# Tuning a minibinder against the CRM domain of CRS2-associated factor 1

The target was the CRM domain of chloroplastic CRS2-associated factor 1 from *Arabidopsis thaliana*.

Target sequence: EGLTRQEATNMRRKGRELMPICKLGKNGVYCDLVKNVKEAFEVCELVRIDCQGMKGSDFRKIGAKLKDLVPCVLVSFENEQILIWRGREWKSSLTTP

Starting binder: SPAEKLQKKIQKLFNAANNLMLEARRNPEKLSKKAIKERIKKANKYIKETKKAIKKADKGSDNYKDAKETLKGFKKTKEEFKELLQ

In silico complex, binder last:
Amino acid sequence: EGLTRQEATNMRRKGRELMPICKLGKNGVYCDLVKNVKEAFEVCELVRIDCQGMKGSDFRKIGAKLKDLVPCVLVSFENEQILIWRGREWKSSLTTP
Amino acid sequence: SPAEKLQKKIQKLFNAANNLMLEARRNPEKLSKKAIKERIKKANKYIKETKKAIKKADKGSDNYKDAKETLKGFKKTKEEFKELLQ
Repeated sequence: EGLTRQEATNMRRKGRELMPICKLGKNGVYCDLVKNVKEAFEVCELVRIDCQGMKGSDFRKIGAKLKDLVPCVLVSFENEQILIWRGREWKSSLTTP
Repeated sequence: SPAEKLQKKIQKLFNAANNLMLEARRNPEKLSKKAIKERIKKANKYIKETKKAIKKADKGSDNYKDAKETLKGFKKTKEEFKELLQ
């Protein structure tokens, strides 16, 4: 994951103050998760996803899917929240035709 | 149901808050002062709508928590636009 213990602790603290970019749960998804994460990473290093009410096995599946589709570092998935960091070597994927 | 209708309204507000935040941060240098003022006005309208949703939601419900978090998002974005005017 590439994070020091101090970095992870600081990111968890900051993550608690973030508005989530997406909410997941038994009532469905408020947004397009992959799209929202990619857009958020253009302007934020940290992104929070609210999965309140979701089962723990579903957490892991979502985290695994995100890592497959978007370069990111998993910081935590405690208290039914997923916190991800875009990484030290992140490069914008935005291009102009 | 009334709770489901409220949830859908809050969902739309939540998505609007994220979109407005992106507008403030993605390319702020491309926004004219007029465009920034229009976004502040838009934020004020969304804040009013979100406060109404909070009043309709049962305290402690998911609707209440989501609407309160959405309100914080709009307020923060409004302040970011105001800073761009200075």

Every structure and outcome here is a computational prediction, not an assay result.

## Mutant 1

With R to Y at position 25 and K to S at position 65, the binder was predicted to bind worse than the starting design. Its R25 had rested against target V43, and its K65 had hydrogen-bonded to target Q52. The mutant could not be placed reliably, and neither change could be blamed alone.

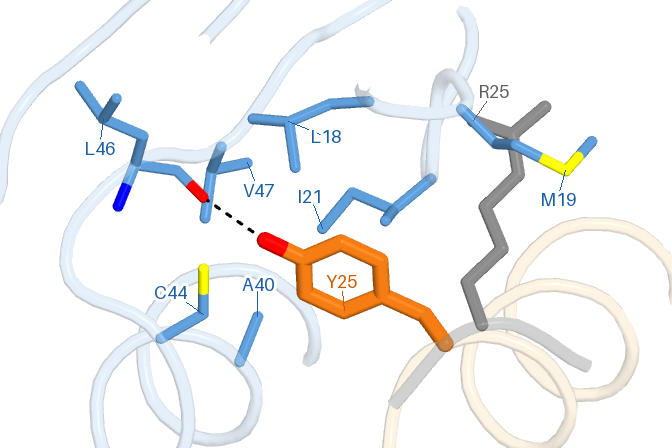
R to Y at position 25 near target M19 and C44, with the old binder overlaid on the new pose (old side chain gray, new orange, target blue). Here and below, any dashes link polar atoms that lie close in one sampled model; only those that persist from model to model count as bonds in the text.

## Mutant 2

With D to Y at position 62 and K to R at position 65, the binder ranked above the start in predicted binding and became the current lead. In helix 3, D62 had only grazed target Q52. Y62 packed against it, while R65 kept the hydrogen bond. The broad aromatic ring may have helped, though the changes were not tested separately.

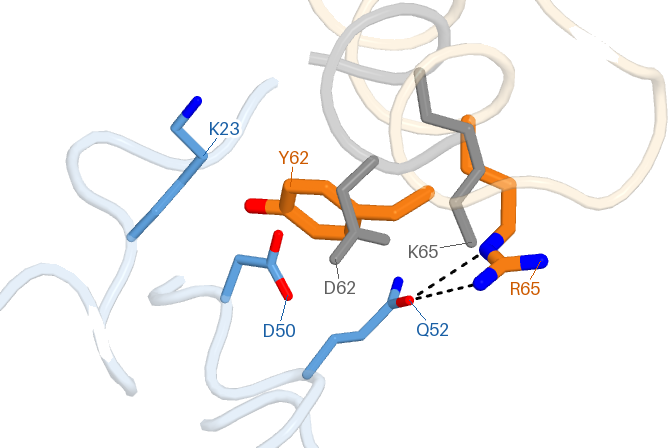
D to Y at position 62 and K to R at position 65, with target K23, D50 and Q52.

## Mutant 3

Changing R to Y at position 26 and D to Y at position 66 left predicted binding about as tight, so the lead stayed. The binder adopted a different pose. Loop position 26 traded a salt bridge with target E39 for contacts with target K14 and E17. Position 66 traded its salt bridge with target K23 for hydrogen bonds to the backbone of target P20, I21 and C22. Gains and losses apparently cancelled.

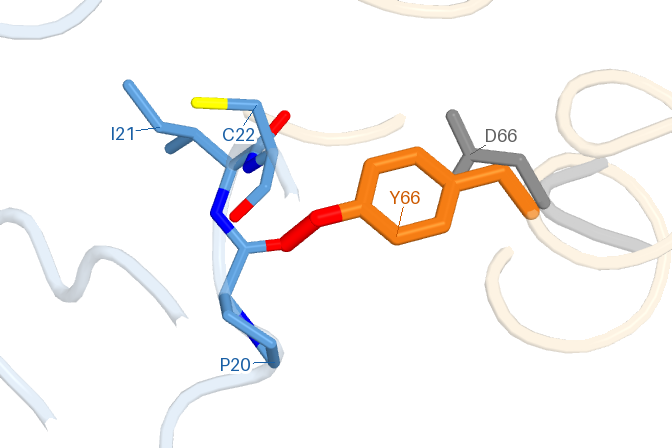
D to Y at position 66 beside target P20, I21 and C22, with the old binder overlaid on the new pose.

## Mutant 4

When M to Y at position 21 and D to N at position 66 were made, computed binding was far poorer. Binder M21 had touched target C44, and binder D66 had paired with the positive charge of target K23. Added bulk and a lost salt bridge were both suspects, but no dependable pose emerged to inspect.

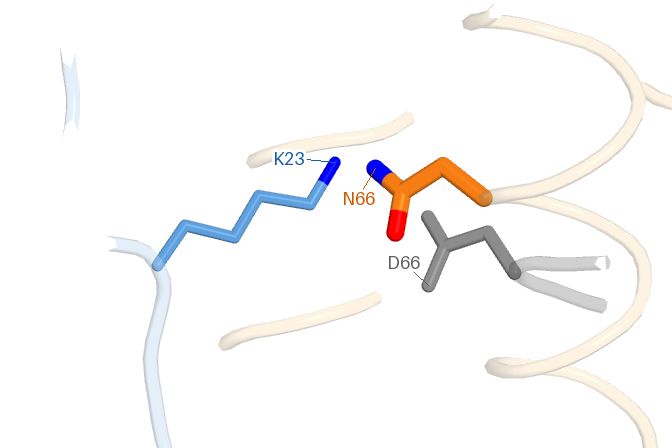
D to N at position 66, with target K23.

## Mutant 5

With Q to E at position 11, the binder was expected to bind less avidly. This helix 1 residue gave up a hydrogen bond to target K23 and lay against target V29 instead. Binder N18, R25 and K72 also lost hydrogen bonds to the target backbone, so the cost may have been spread across the interface.

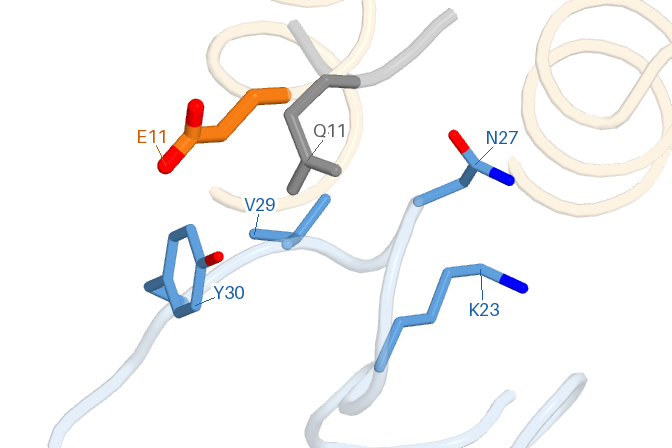
Q to E at position 11, with target K23, N27, V29 and Y30.

## Mutant 6

With E to R at position 49, the target was engaged about as well in the model as by the current lead, which stayed. Neither side chain at this helix 2 site made lasting contact with the target, which probably explains why reversing the charge mattered little.

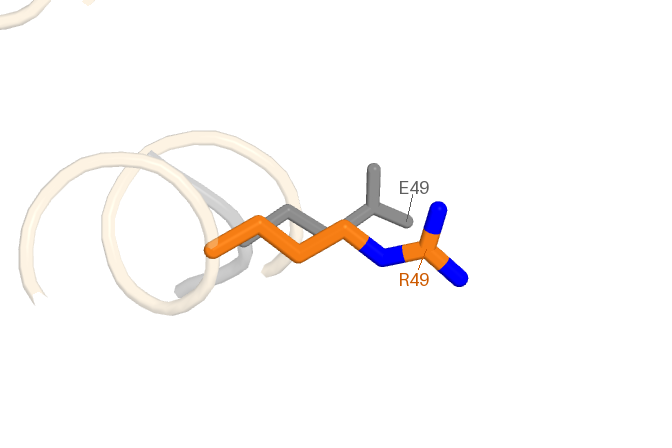
E to R at position 49, with no target residue close enough to draw.

## Mutant 7

With N to H at position 15, Y to D at position 62 and R to K at position 65, the binder was predicted to bind far worse. No trustworthy pose was found. The latter two changes undid mutant 2, removing the ring that lay against target Q52. Binder N15 had no stable target contact, so the histidine's role remained unclear.

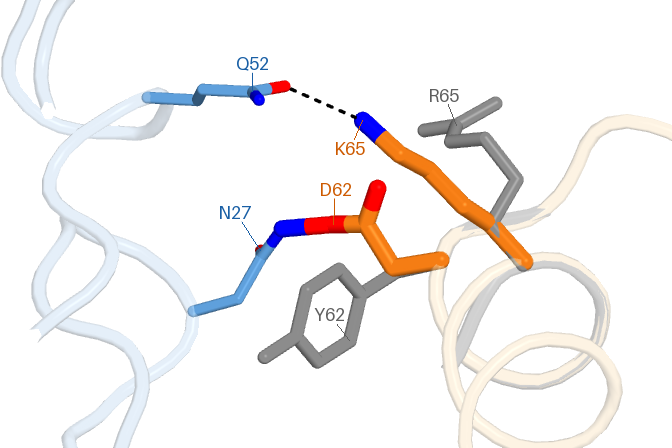
Y to D at position 62 and R to K at position 65 near target N27 and Q52, with the old binder overlaid on the new pose.

## Mutant 8

With M to Y at position 21 alone, the binder ranked far below the current lead in predicted binding and had no reliable pose. Flexible methionine had fitted against target C44. A rigid, larger ring perhaps could not fit with the rest of this interface as it stood.

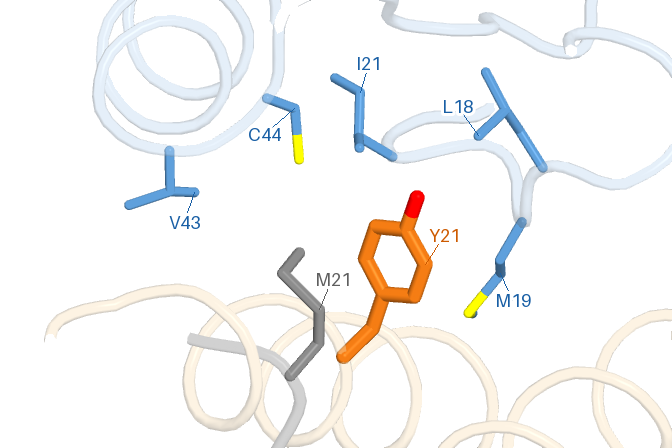
M to Y at position 21, with target M19, I21, V43 and C44.

## Mutant 9

Together, N to R at position 18, M to Y at position 21 and D to N at position 66 left predicted binding slightly tighter, and all three were carried forward. Binder R18 kept the asparagine's hydrogen bond to the backbone of target I21, and also reached target N36 and formed a salt bridge with target E39. The pose shifted, with binder Y21 lying on target M19 and I21, while binder N66 only brushed the surface.

This design differed from mutant 4 only by R18, so the arginine rescued the other two changes, possibly by favoring a pose with room for the ring.

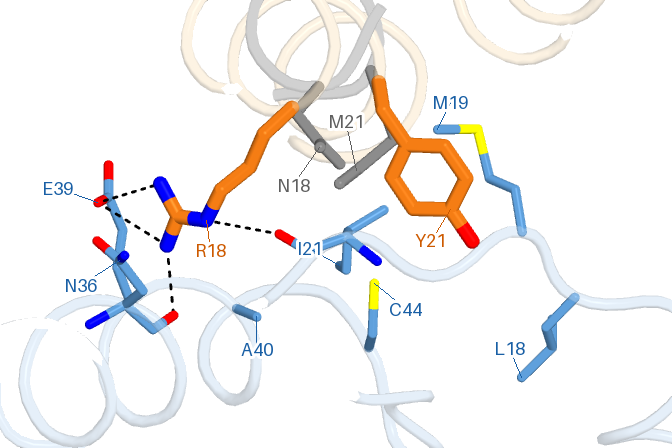
N to R at position 18 and M to Y at position 21, with target M19, I21, N36 and E39.

## Mutant 10

When F to R at position 14 was made, modelled binding was poorer. The phenylalanine in helix 1 had covered target P20, I21, C22 and K23. Arginine found a salt bridge with target D50 and a hydrogen bond to the backbone of target P20, but these apparently could not replace a ring on that largely nonpolar stretch.

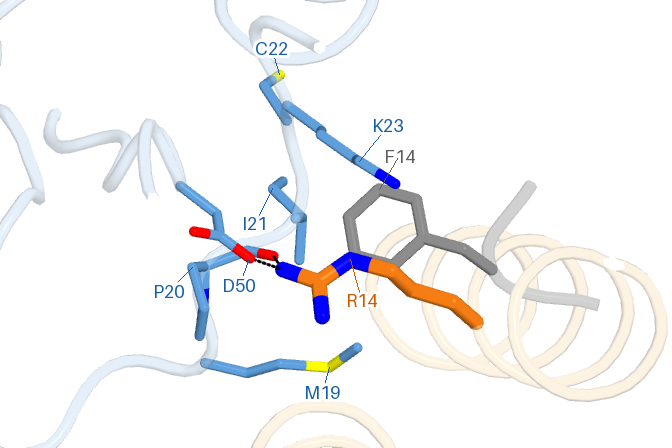
F to R at position 14, with target M19 through K23 and D50.

## Mutant 11

With R to K at position 65, the binder was expected to bind much as before, and the change was dropped. Lysine lost the hydrogen bond to target Q52 but stayed against it and formed a salt bridge with target E80, seemingly an even trade.

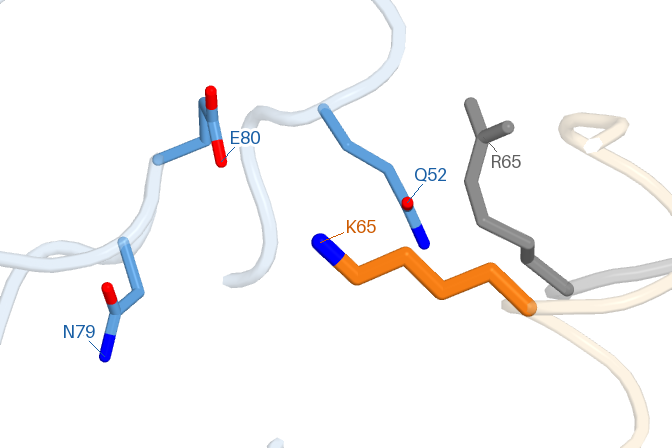
R to K at position 65, with target Q52, N79 and E80.

## Mutant 12

With K to R at position 37, predicted engagement roughly matched that of the current lead, which stayed. This helix 2 change kept the positive charge, and neither residue held a contact with the target.

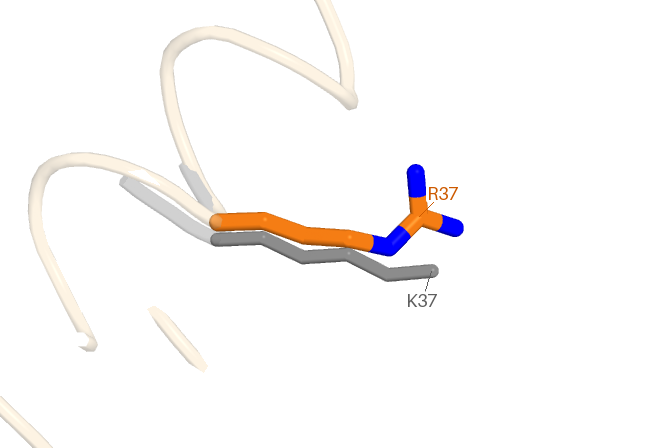
K to R at position 37, with no target residue near enough to show.

## Mutant 13

With G to F at position 73, the binder was predicted to bind worse. The glycine in helix 3 had hardly reached target M19, whereas phenylalanine pressed on both M19 and I21. However, binder F14 lost target P20, and binder R18 lost its hydrogen bonds to the target backbone. The large ring may have crowded a patch that helix 1 already used.

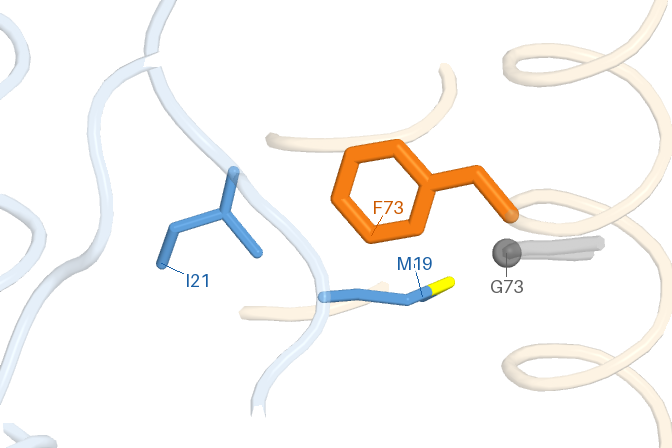
G to F at position 73, with target M19 and I21.

## Mutant 14

With R to Q at position 65, the binder ranked alongside the current lead in predicted binding and did not replace it. Glutamine only skimmed target Q52, suggesting that the arginine's hydrogen bond there was dispensable.

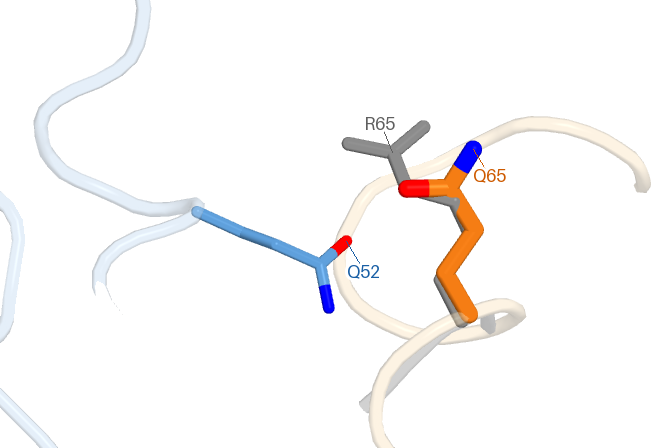
R to Q at position 65, with target Q52.

## Mutant 15

Combining Q to E at position 11, L to I at position 22 and D to E at position 58 left computed binding about as tight, and none was kept. Binder I22 retained the leucine's contacts with target E39 and V43 but lost A40. Position 11 lost its faint touch on target K23, and loop position 58 had no lasting contact either way.

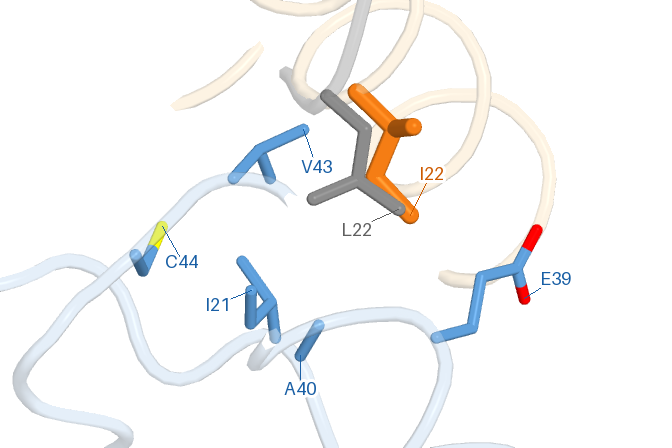
L to I at position 22, with target E39, A40 and V43.

## Mutant 16

When R to Q at position 26 and R to T at position 65 were made, predicted binding was comparable, and the lead stayed. Binder Q26 leaned on target V43 as the arginine had, while binder T65 scarcely reached target Q52. Neither positive charge seemed essential.

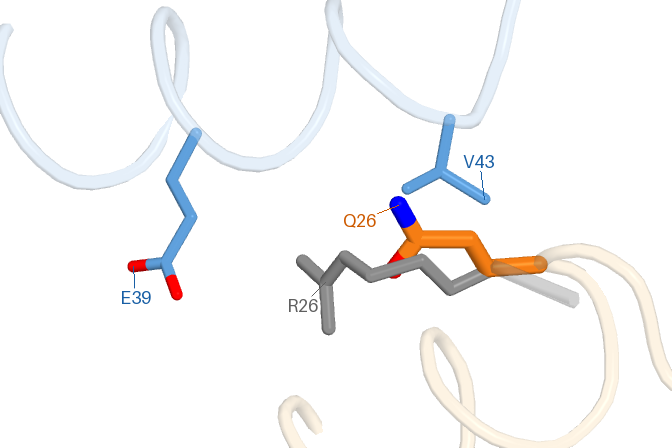
R to Q at position 26, with target E39 and V43.

## Mutant 17

With Q to E at position 11 alone, the binder was expected to bind slightly more avidly, and it became the current lead. Glutamine had grazed target K23 and glutamate made no stable contact, so the contacts did not explain the gain. The same change had hurt in mutant 5 and belonged to a neutral set in mutant 15, so its effect seemed to depend on the surrounding sequence.

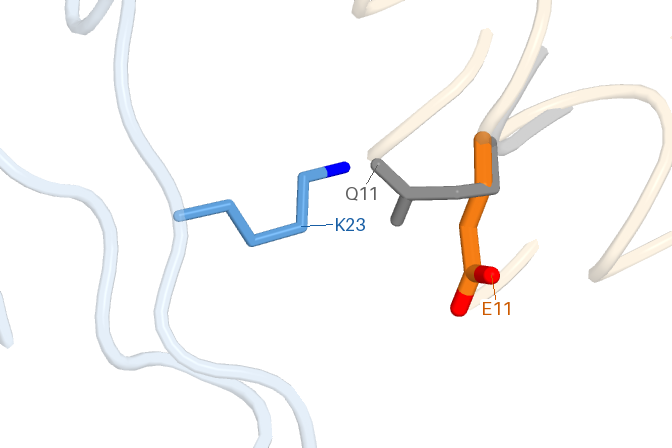
Q to E at position 11, with target K23.

## Mutant 18

With G to D at position 73, the target was engaged better in the model than by the current lead, and the change was kept. Aspartate packed against target M19, which glycine had only brushed. The pose shifted, bringing binder F14 onto target M19 and V29 and binder E11 onto V29, while binder R18 let go of target N36. Unlike phenylalanine, this modest side chain may have let helix 1 settle favorably.

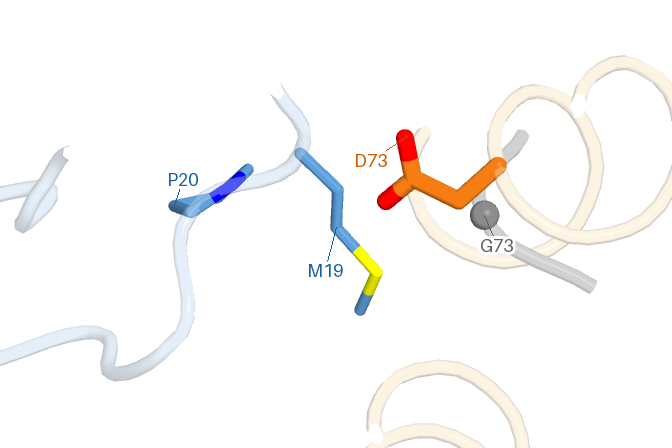
G to D at position 73, with target M19 and P20.

## Mutant 19

With N to D at position 66, the binder was predicted to bind far worse. Asparagine had hydrogen-bonded to target K23 and the backbone of target N27. Aspartate made a salt bridge with K23 but sat near the negative target D50, and binder E11 and F14 lost their hold on target V29. Earlier leads had tolerated D66, so charge repulsion and the loss of a hydrogen bond donor probably mattered more in this pose.

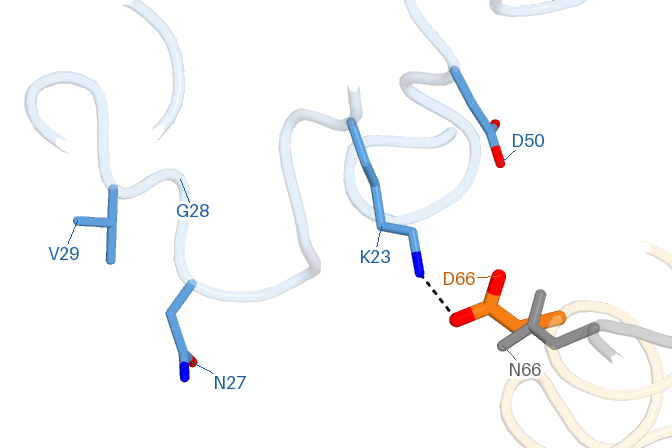
N to D at position 66, with target K23, N27, V29 and D50.

## What this target wants from a binder

The best design was mutant 18, with far better predicted binding than the start and a confidently modelled interface. It carried the new residues E11, R18, Y21, Y62, R65, N66 and D73.

Final binder: SPAEKLQKKIEKLFNAARNLYLEARRNPEKLSKKAIKERIKKANKYIKETKKAIKKADKGSYNYRNAKETLKDFKKTKEEFKELLQ

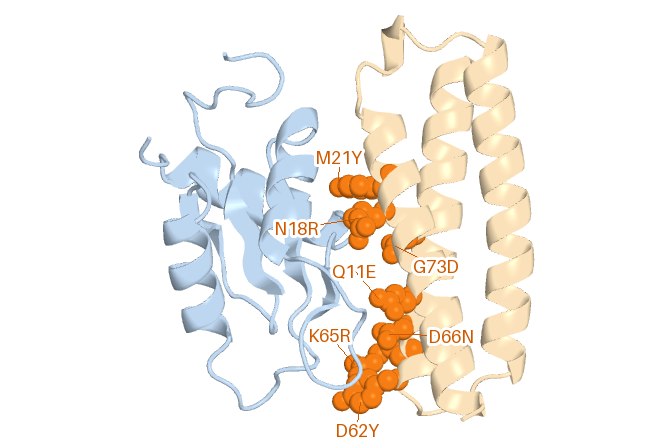
The final complex, with the target pale blue, the binder pale orange and side chains that differ from the start as orange spheres.

The predictions favor a helix 1 that covers target M19 through K23 and V29, with an aromatic ring at binder position 14. They favor arginine at 18, bonded to the backbone of target I21, and accepted tyrosine at 21 only in its company. Binder L22, R25 and R26 supply packing around target V43, while E11 offers a small, context-dependent benefit.

On helix 3, they favor a neutral amide at 66 and a compact aspartate at 73. Binder Y62 lies against target N27, and binder E69 and K76 pair with target K23 and E17, respectively. Position 65 tolerated several polar residues, and the helix 2 changes made little difference.

The changes to avoid are arginine at 14, a bulky ring at 73, tyrosine at 21 without R18 and, in the final pose, a negative charge at 66.